The starting design was a 64-residue minibinder that laid its β-strands against the strands and loops of a Streptomyces 3'-phosphoesterase.

Target sequence: MGERERLGDHRGQRDVDRTGEPSGERAPAGDARPRFVVQIHDAGTLHFDFRLQVGDVLKSWSVPRGPSARPKDKRLAVPTGDHPLVHEDFEGVIAPDEYGGGTVIVWDRGTYEPLGPDAGFEEGLRRGHVSFRLHGAKLRGTYALTRFRGEDDWLLVKAGGGTGHGHGTPNPRRARSVATGRTLGQVAAGA

Starting design: MKIDIDFNKDSGNLSIFIEINKDTLLVIDIEKDEEEGTYEIQPTLVTPDGIKKKLITLPEEDFQ

This is the structural model for those sequences.
């Protein structure tokens, strides 16, 4: 039961001052909601990184086609390593000789609300399915990440009964940062 | 080899998921860029070594 793992770290009082750790008993209204970020990274090949704050880390997926704001578009999402929380605001140029070298913009960011049963968001991640509501500048509404093949392949999907109106995935070369308004090219030139 | 096709009839987007073997997944996404008047085709290959992809852009006028 998920209660045992929480009791191993904390008591029944929720640790509300420890960065919005998601659990079934932590209502968003009583705490700062956890954050999400979508970054676009040009490392010779362009990709989108979708990241959700879970506790003290950013759980991360590479989304090669990028997230879609059109309901029911299914986007491949491949888990990558956890990232430190400081990466949620990173925009700039990583040196070419470092791992992940290249240019990064923060395309979208905001908060999210875990949805689903009280068992907690981390249990959903282990089972291979989480639902959450995004409150971003560009991505809003209910999304799900669902593992569909083995351990390594997930789908990122916007739920809902909307039509197909609205934008699918931005052209990553023309996309602009929510933080600065810059494109990847502008960041690369001003590094 | 397993092939799954996902067509979103509301958006017209097409995704083809091709499990070549247990270690290799190829996903082909086809979407129209209405602003540029192009079809964008993006194969993505997922292997244990990582993810590789390419964007192929075809002007809509080439299909008239």

All structures and outcomes here came from computation, not from measured affinities. Binder residues D6, E19 and E31 formed salt bridges with a largely basic surface, F17 rested on target F148 and L155, and the third and fourth strands covered target P64 and R65. Below, target residues are always labelled as such, and each variant is compared with the parent sequence, the best design up to that point.

The first replacement was D29Y, at a third-strand aspartate that lay against target R65. Predicted affinity was higher, and Y29 was kept. The tyrosine contacted target R65 and R75 and hydrogen-bonded to the backbone of target L76. Its ring probably gave the arginines a broad surface to rest on.

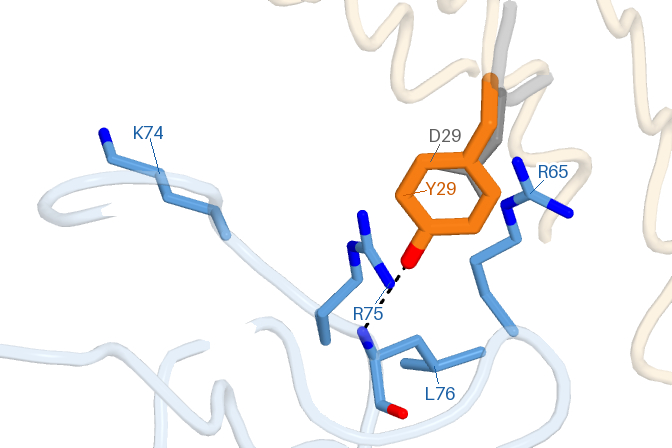
D29Y beside target R65, K74, R75 and L76, with the old side chain gray, the new one orange and target residues blue. Each close-up shows one of several predicted models, with close polar atoms joined by dashes; some don't hold up in repeat predictions, and the text doesn't count them.

E31Q and D33Q neutralized two acids on the same strand. E31 had paired with target R65 and R75, while D33 only grazed target H167. The calculation strongly disfavored the variant and could not place it reliably. Losing the E31 salt bridges was the likelier cause, though neither change was tested alone.

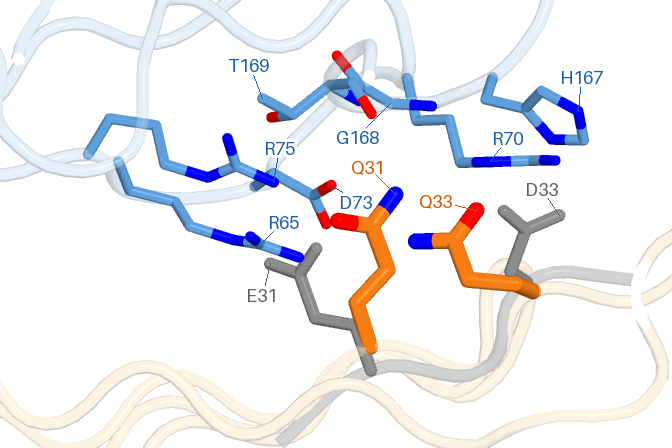
E31Q and D33Q overlaid on the parent pose, near target R65, R75 and H167.

E31I, E34D and I51T altered that same glutamate, a loop residue brushing target H167, and a fifth-strand isoleucine resting on target P64 and V78. The predicted loss was large. No dependable binding mode emerged, perhaps because charge pairing and nonpolar contact were reduced together.

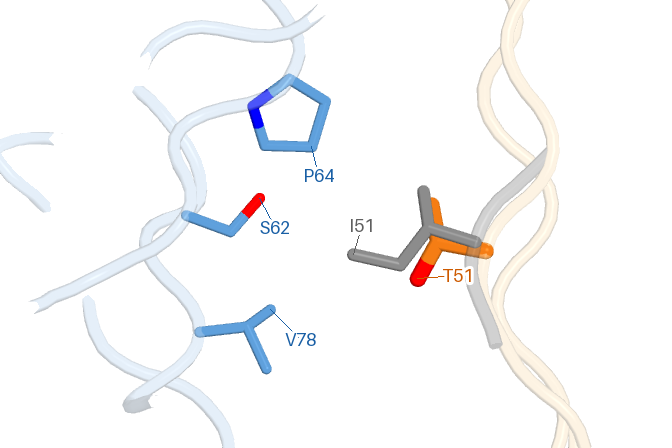
I51T overlaid on the parent pose, near target S62, P64 and V78.

L25M and Q42S changed a third-strand leucine touching target L76 and a fourth-strand glutamine hydrogen-bonded to target R65. Predicted affinity was lower. M25 reached target F148 and R149, but S42 scarcely met target R65, suggesting that serine was too short there.

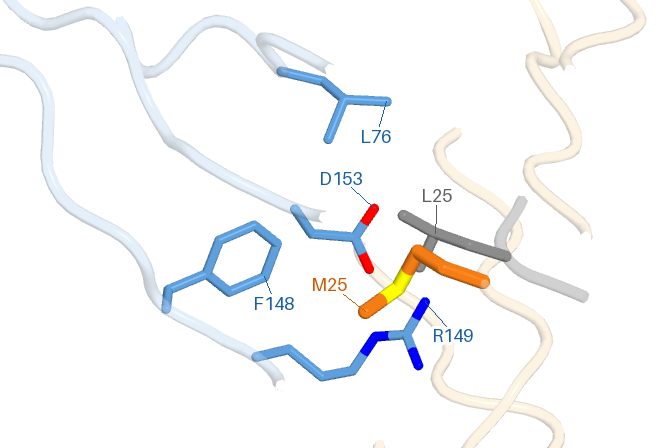
L25M among target L76, F148, R149 and D153.

L25Y, Y29D and Q42A revisited those two positions and replaced the tyrosine lying on target R65 and R75. By the model, this variant was far less likely to bind. Its placement was uncertain, plausibly because two side chains that met target R65 had been shortened at once.

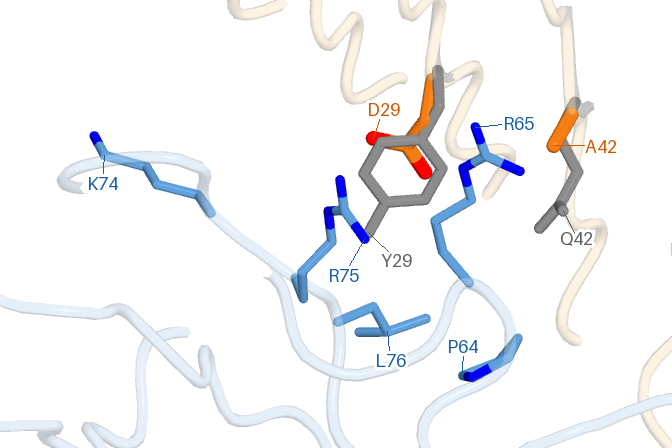
Y29D and Q42A overlaid on the parent pose, near target P64, R65, R75 and L76.

E35H came with K53S. The loop glutamate had hydrogen-bonded to target H167, and the fifth-strand lysine to the backbone of target L46 and P64. A large predicted gain made this the parent sequence. H35 stayed against target H167 and S53 made little contact, while Y29 and Q42 gained hydrogen bonds to the backbone of target K74 and P64, respectively. Removing a long, positive side chain may have helped the sheet settle on this basic surface, but neither replacement could be credited alone.

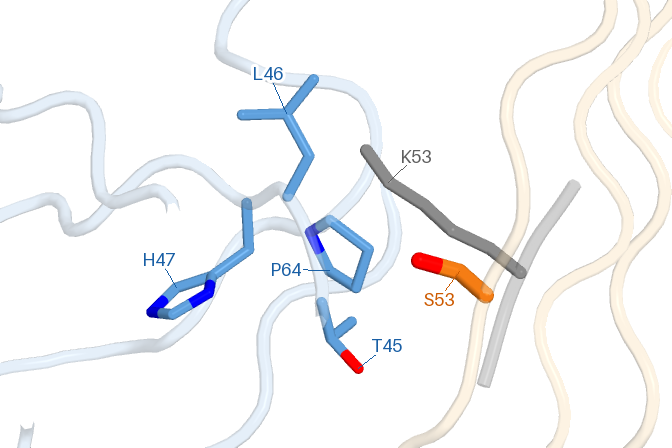
K53S beside target T45, L46, H47 and P64.

E31S, Q42M and T44M replaced the acid bridging target R65 and R75 and two fourth-strand residues contacting target P64. The combination was computed to be highly unfavorable. Both methionines lay against the target, and S31 hydrogen-bonded to target R65, but these contacts apparently could not substitute for the salt bridges.

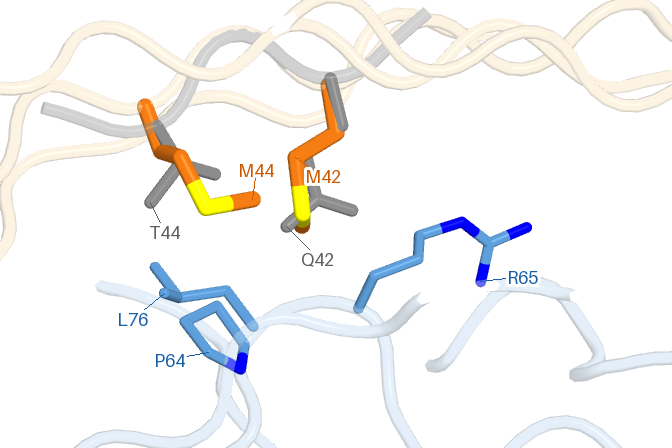
Q42M and T44M with target P64, R65 and L76.

Q42Y and I51L followed. Q42 had contacted target P64 and R65, and I51 had leaned on target V78. The calculation favored the pair, and both were carried forward. Y42 hydrogen-bonded to target R65 and reached target P172, while L51 spanned target P64 and V78. Fuller packing at either site could have explained the gain.

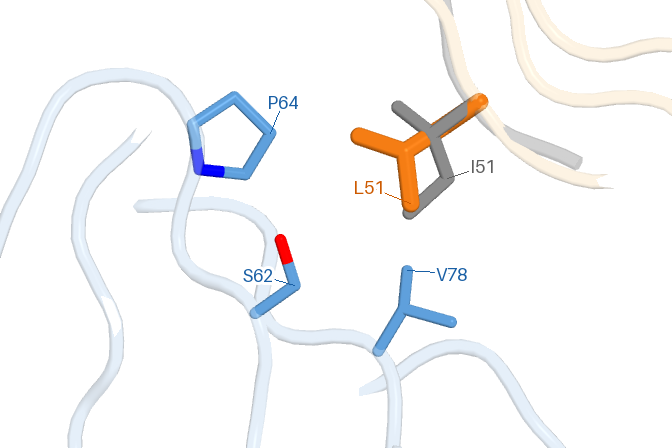
I51L next to target S62, P64 and V78.

E31R, E40L and K52Y changed three charged residues: E31 paired with target R65 and R75, E40 paired with target R174, and K52 skimmed target T45. Predicted affinity was much lower. The model found no convincing arrangement, consistent with repulsion between R31 and the target's arginines, although the other replacements may have contributed.

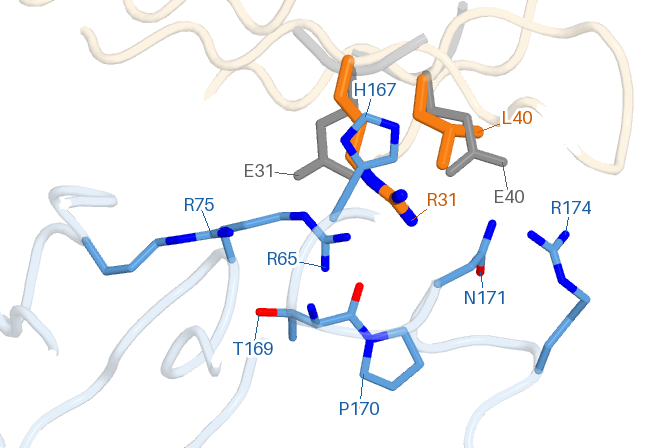
E31R and E40L overlaid on the parent pose, near target R65, R75 and R174.

N21D put an acid at a second-strand position on the fringe of target R149. The prediction was essentially unchanged, so the parent sequence stayed. D21 made equally little contact, and was presumably too peripheral for its charge to matter.

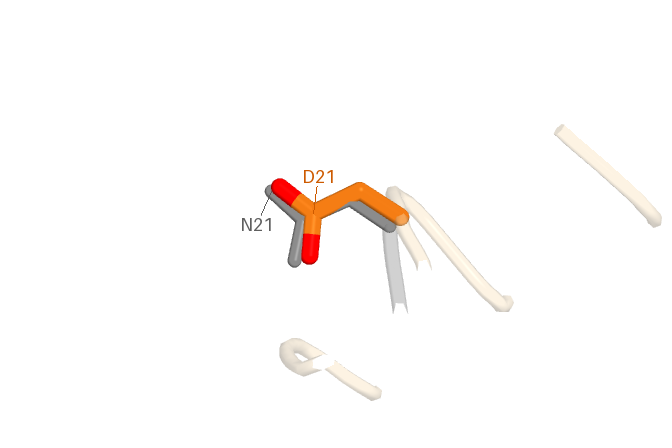
N21D, with no target residue close enough to be drawn.

N8L, Y42L and V46R were tried together. N8 had hydrogen-bonded to target P71 and D73, Y42 had done so to target R65, and V46 had hardly reached target L76 and D153. The set was computed to be about neutral and was not kept. Both leucines traded hydrogen bonds for packing, while R46 formed a salt bridge with target D153, so gains and losses may have cancelled.

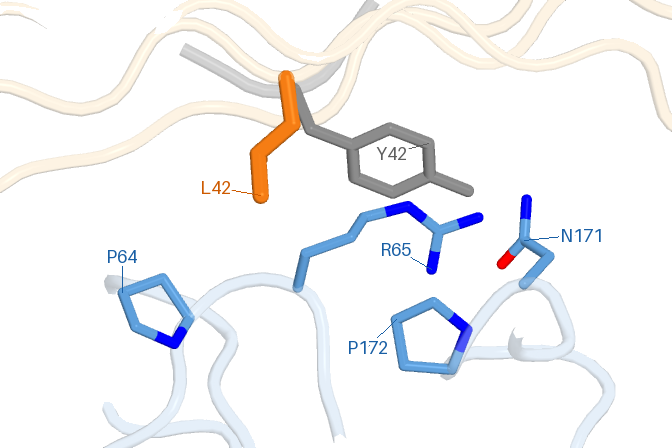
Y42L with target P64, R65, N171 and P172.

Y42F alone removed the hydroxyl from the ring contacting target R65 and P172. The result was a predicted loss. F42 still lay on target R65 but lacked the hydrogen bond and the proline contact, suggesting that the hydroxyl was useful in this setting.

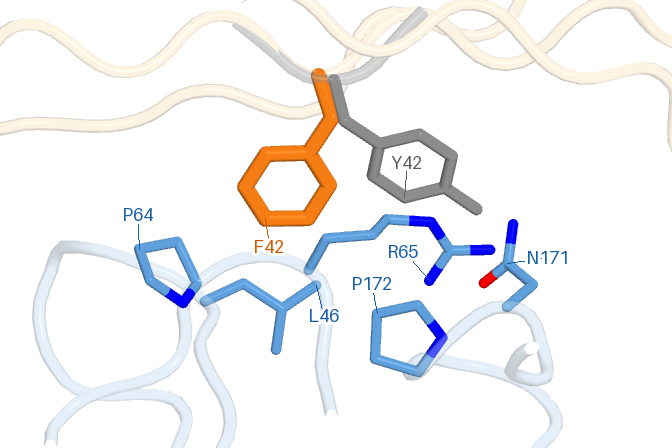
Y42F among target L46, P64, R65, N171 and P172.

Y42F was then combined with F7Y and N13L. F7 had no consistent target contact, and N13, on the second strand, hydrogen-bonded to target D73. This variant was more likely to bind, by the model, and became the parent sequence. L13 rested on target D73, F42 covered target P64 and R65, and E31 exchanged target R75 for target R70. Since Y42F alone had been disfavored, F7Y, N13L or both probably supplied the gain, though the contacts did not show how.

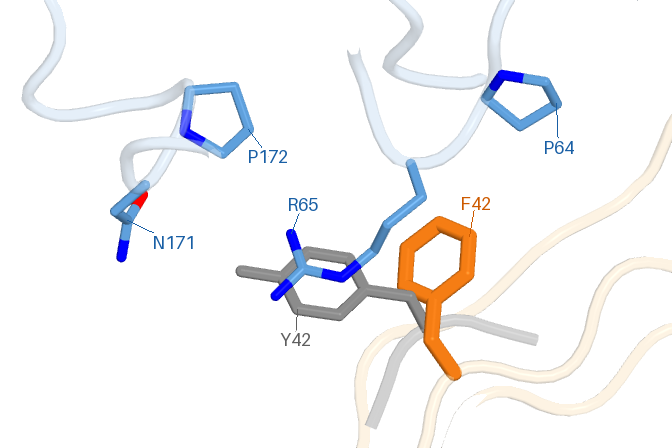
Y42F beside target P64, R65, N171 and P172.

L51I and S53T made conservative changes to the fifth strand, where L51 met target P64 and V78 and S53 made only glancing contact. Predicted affinity held about level, and neither was adopted. I51 retained target V78 and T53 remained marginal, which suggested some tolerance of similar side chains along this edge.

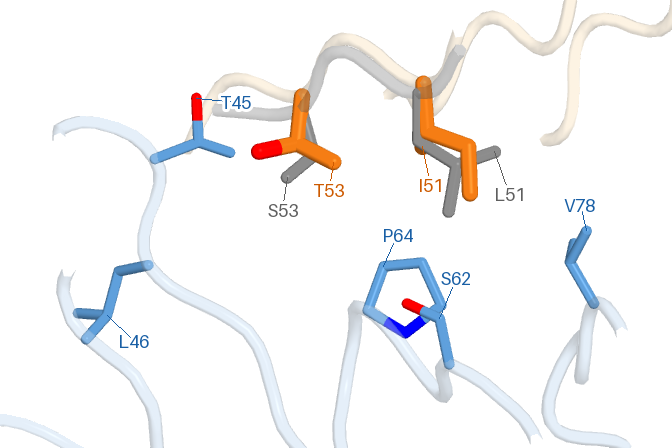
L51I and S53T with target T45, L46, P64 and V78.

Y29Q and F42W changed two aromatic residues, the first lying along target R65, K74 and R75 and the second on target P64 and R65. The pair was strongly disfavored by the calculation. W42 added contact with target P172, but Q29 kept only a hydrogen bond to the backbone of target K74. Losing the tyrosine's packing probably hurt, and tryptophan's bulk may have added to the cost.

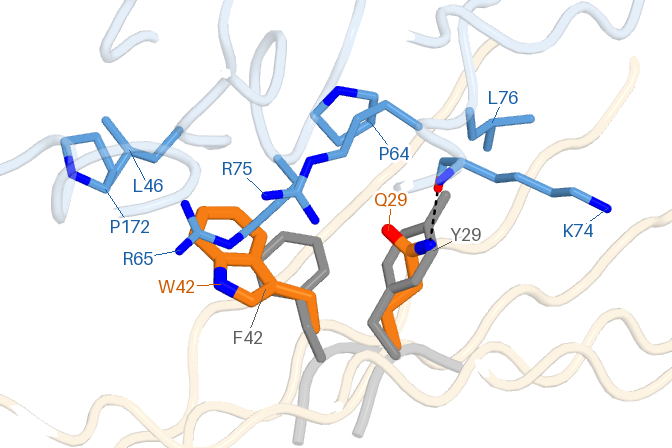
Y29Q and F42W among target P64, R65, K74, R75, L76 and P172.

Y29D and F42Q returned the same two rings, both resting on target R65, to their starting residues. Predicted affinity was lower, and the parent sequence stood. Q42 hydrogen-bonded to the backbone of target P64, but D29 hardly engaged target R65, again pointing to the value of tyrosine at position 29.

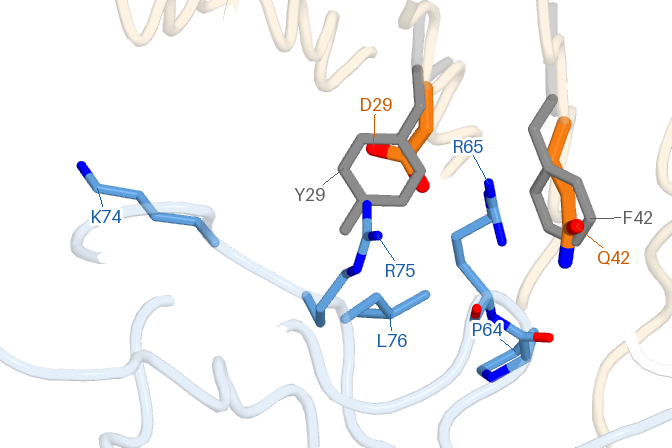
Y29D and F42Q with target P64, R65, K74, R75 and L76.

The best design overall carried F7Y, N13L, D29Y, E35H, Q42F, I51L and K53S. Its interface was modelled with confidence, and its predicted affinity was much higher than that of the starting design.

Final design: MKIDIDYNKDSGLLSIFIEINKDTLLVIYIEKDEHEGTYEIFPTLVTPDGLKSKLITLPEEDFQ

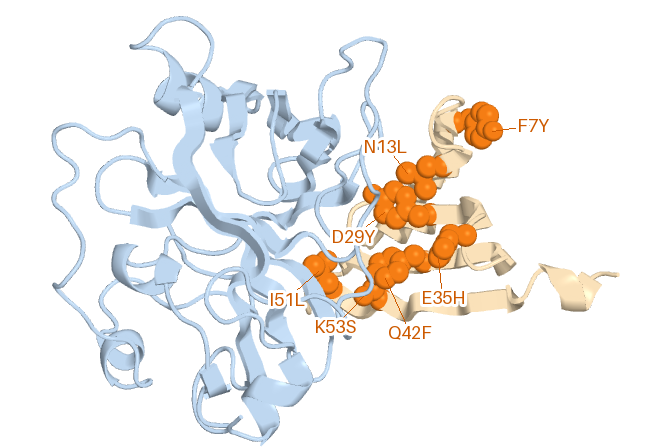
The final complex, with the target pale blue, the binder pale orange and side chains that differ from the start as orange spheres.

The predictions favored a binder that met target R65 and its neighbors with both negative charge and aromatic surface. Tyrosine at position 29 had the clearest support, combining packing with hydrogen bonds to the target backbone. Glutamate at 31 supplied the charge, and every variant lacking it showed a large predicted loss, although each carried other replacements. Position 42 suited tyrosine or phenylalanine, with tyrosine ahead in the direct comparison. Leucine or isoleucine fitted at 51 against target V78, while a small residue at 53 and leucine at 13 were favored as parts of combinations. D6, F17 and E19 held their contacts with target K74, F148 and R149, respectively, but were never varied. The calculations argued against neutralizing or reversing the charge at 31, removing the ring at 29, or shrinking position 42 to serine or alanine.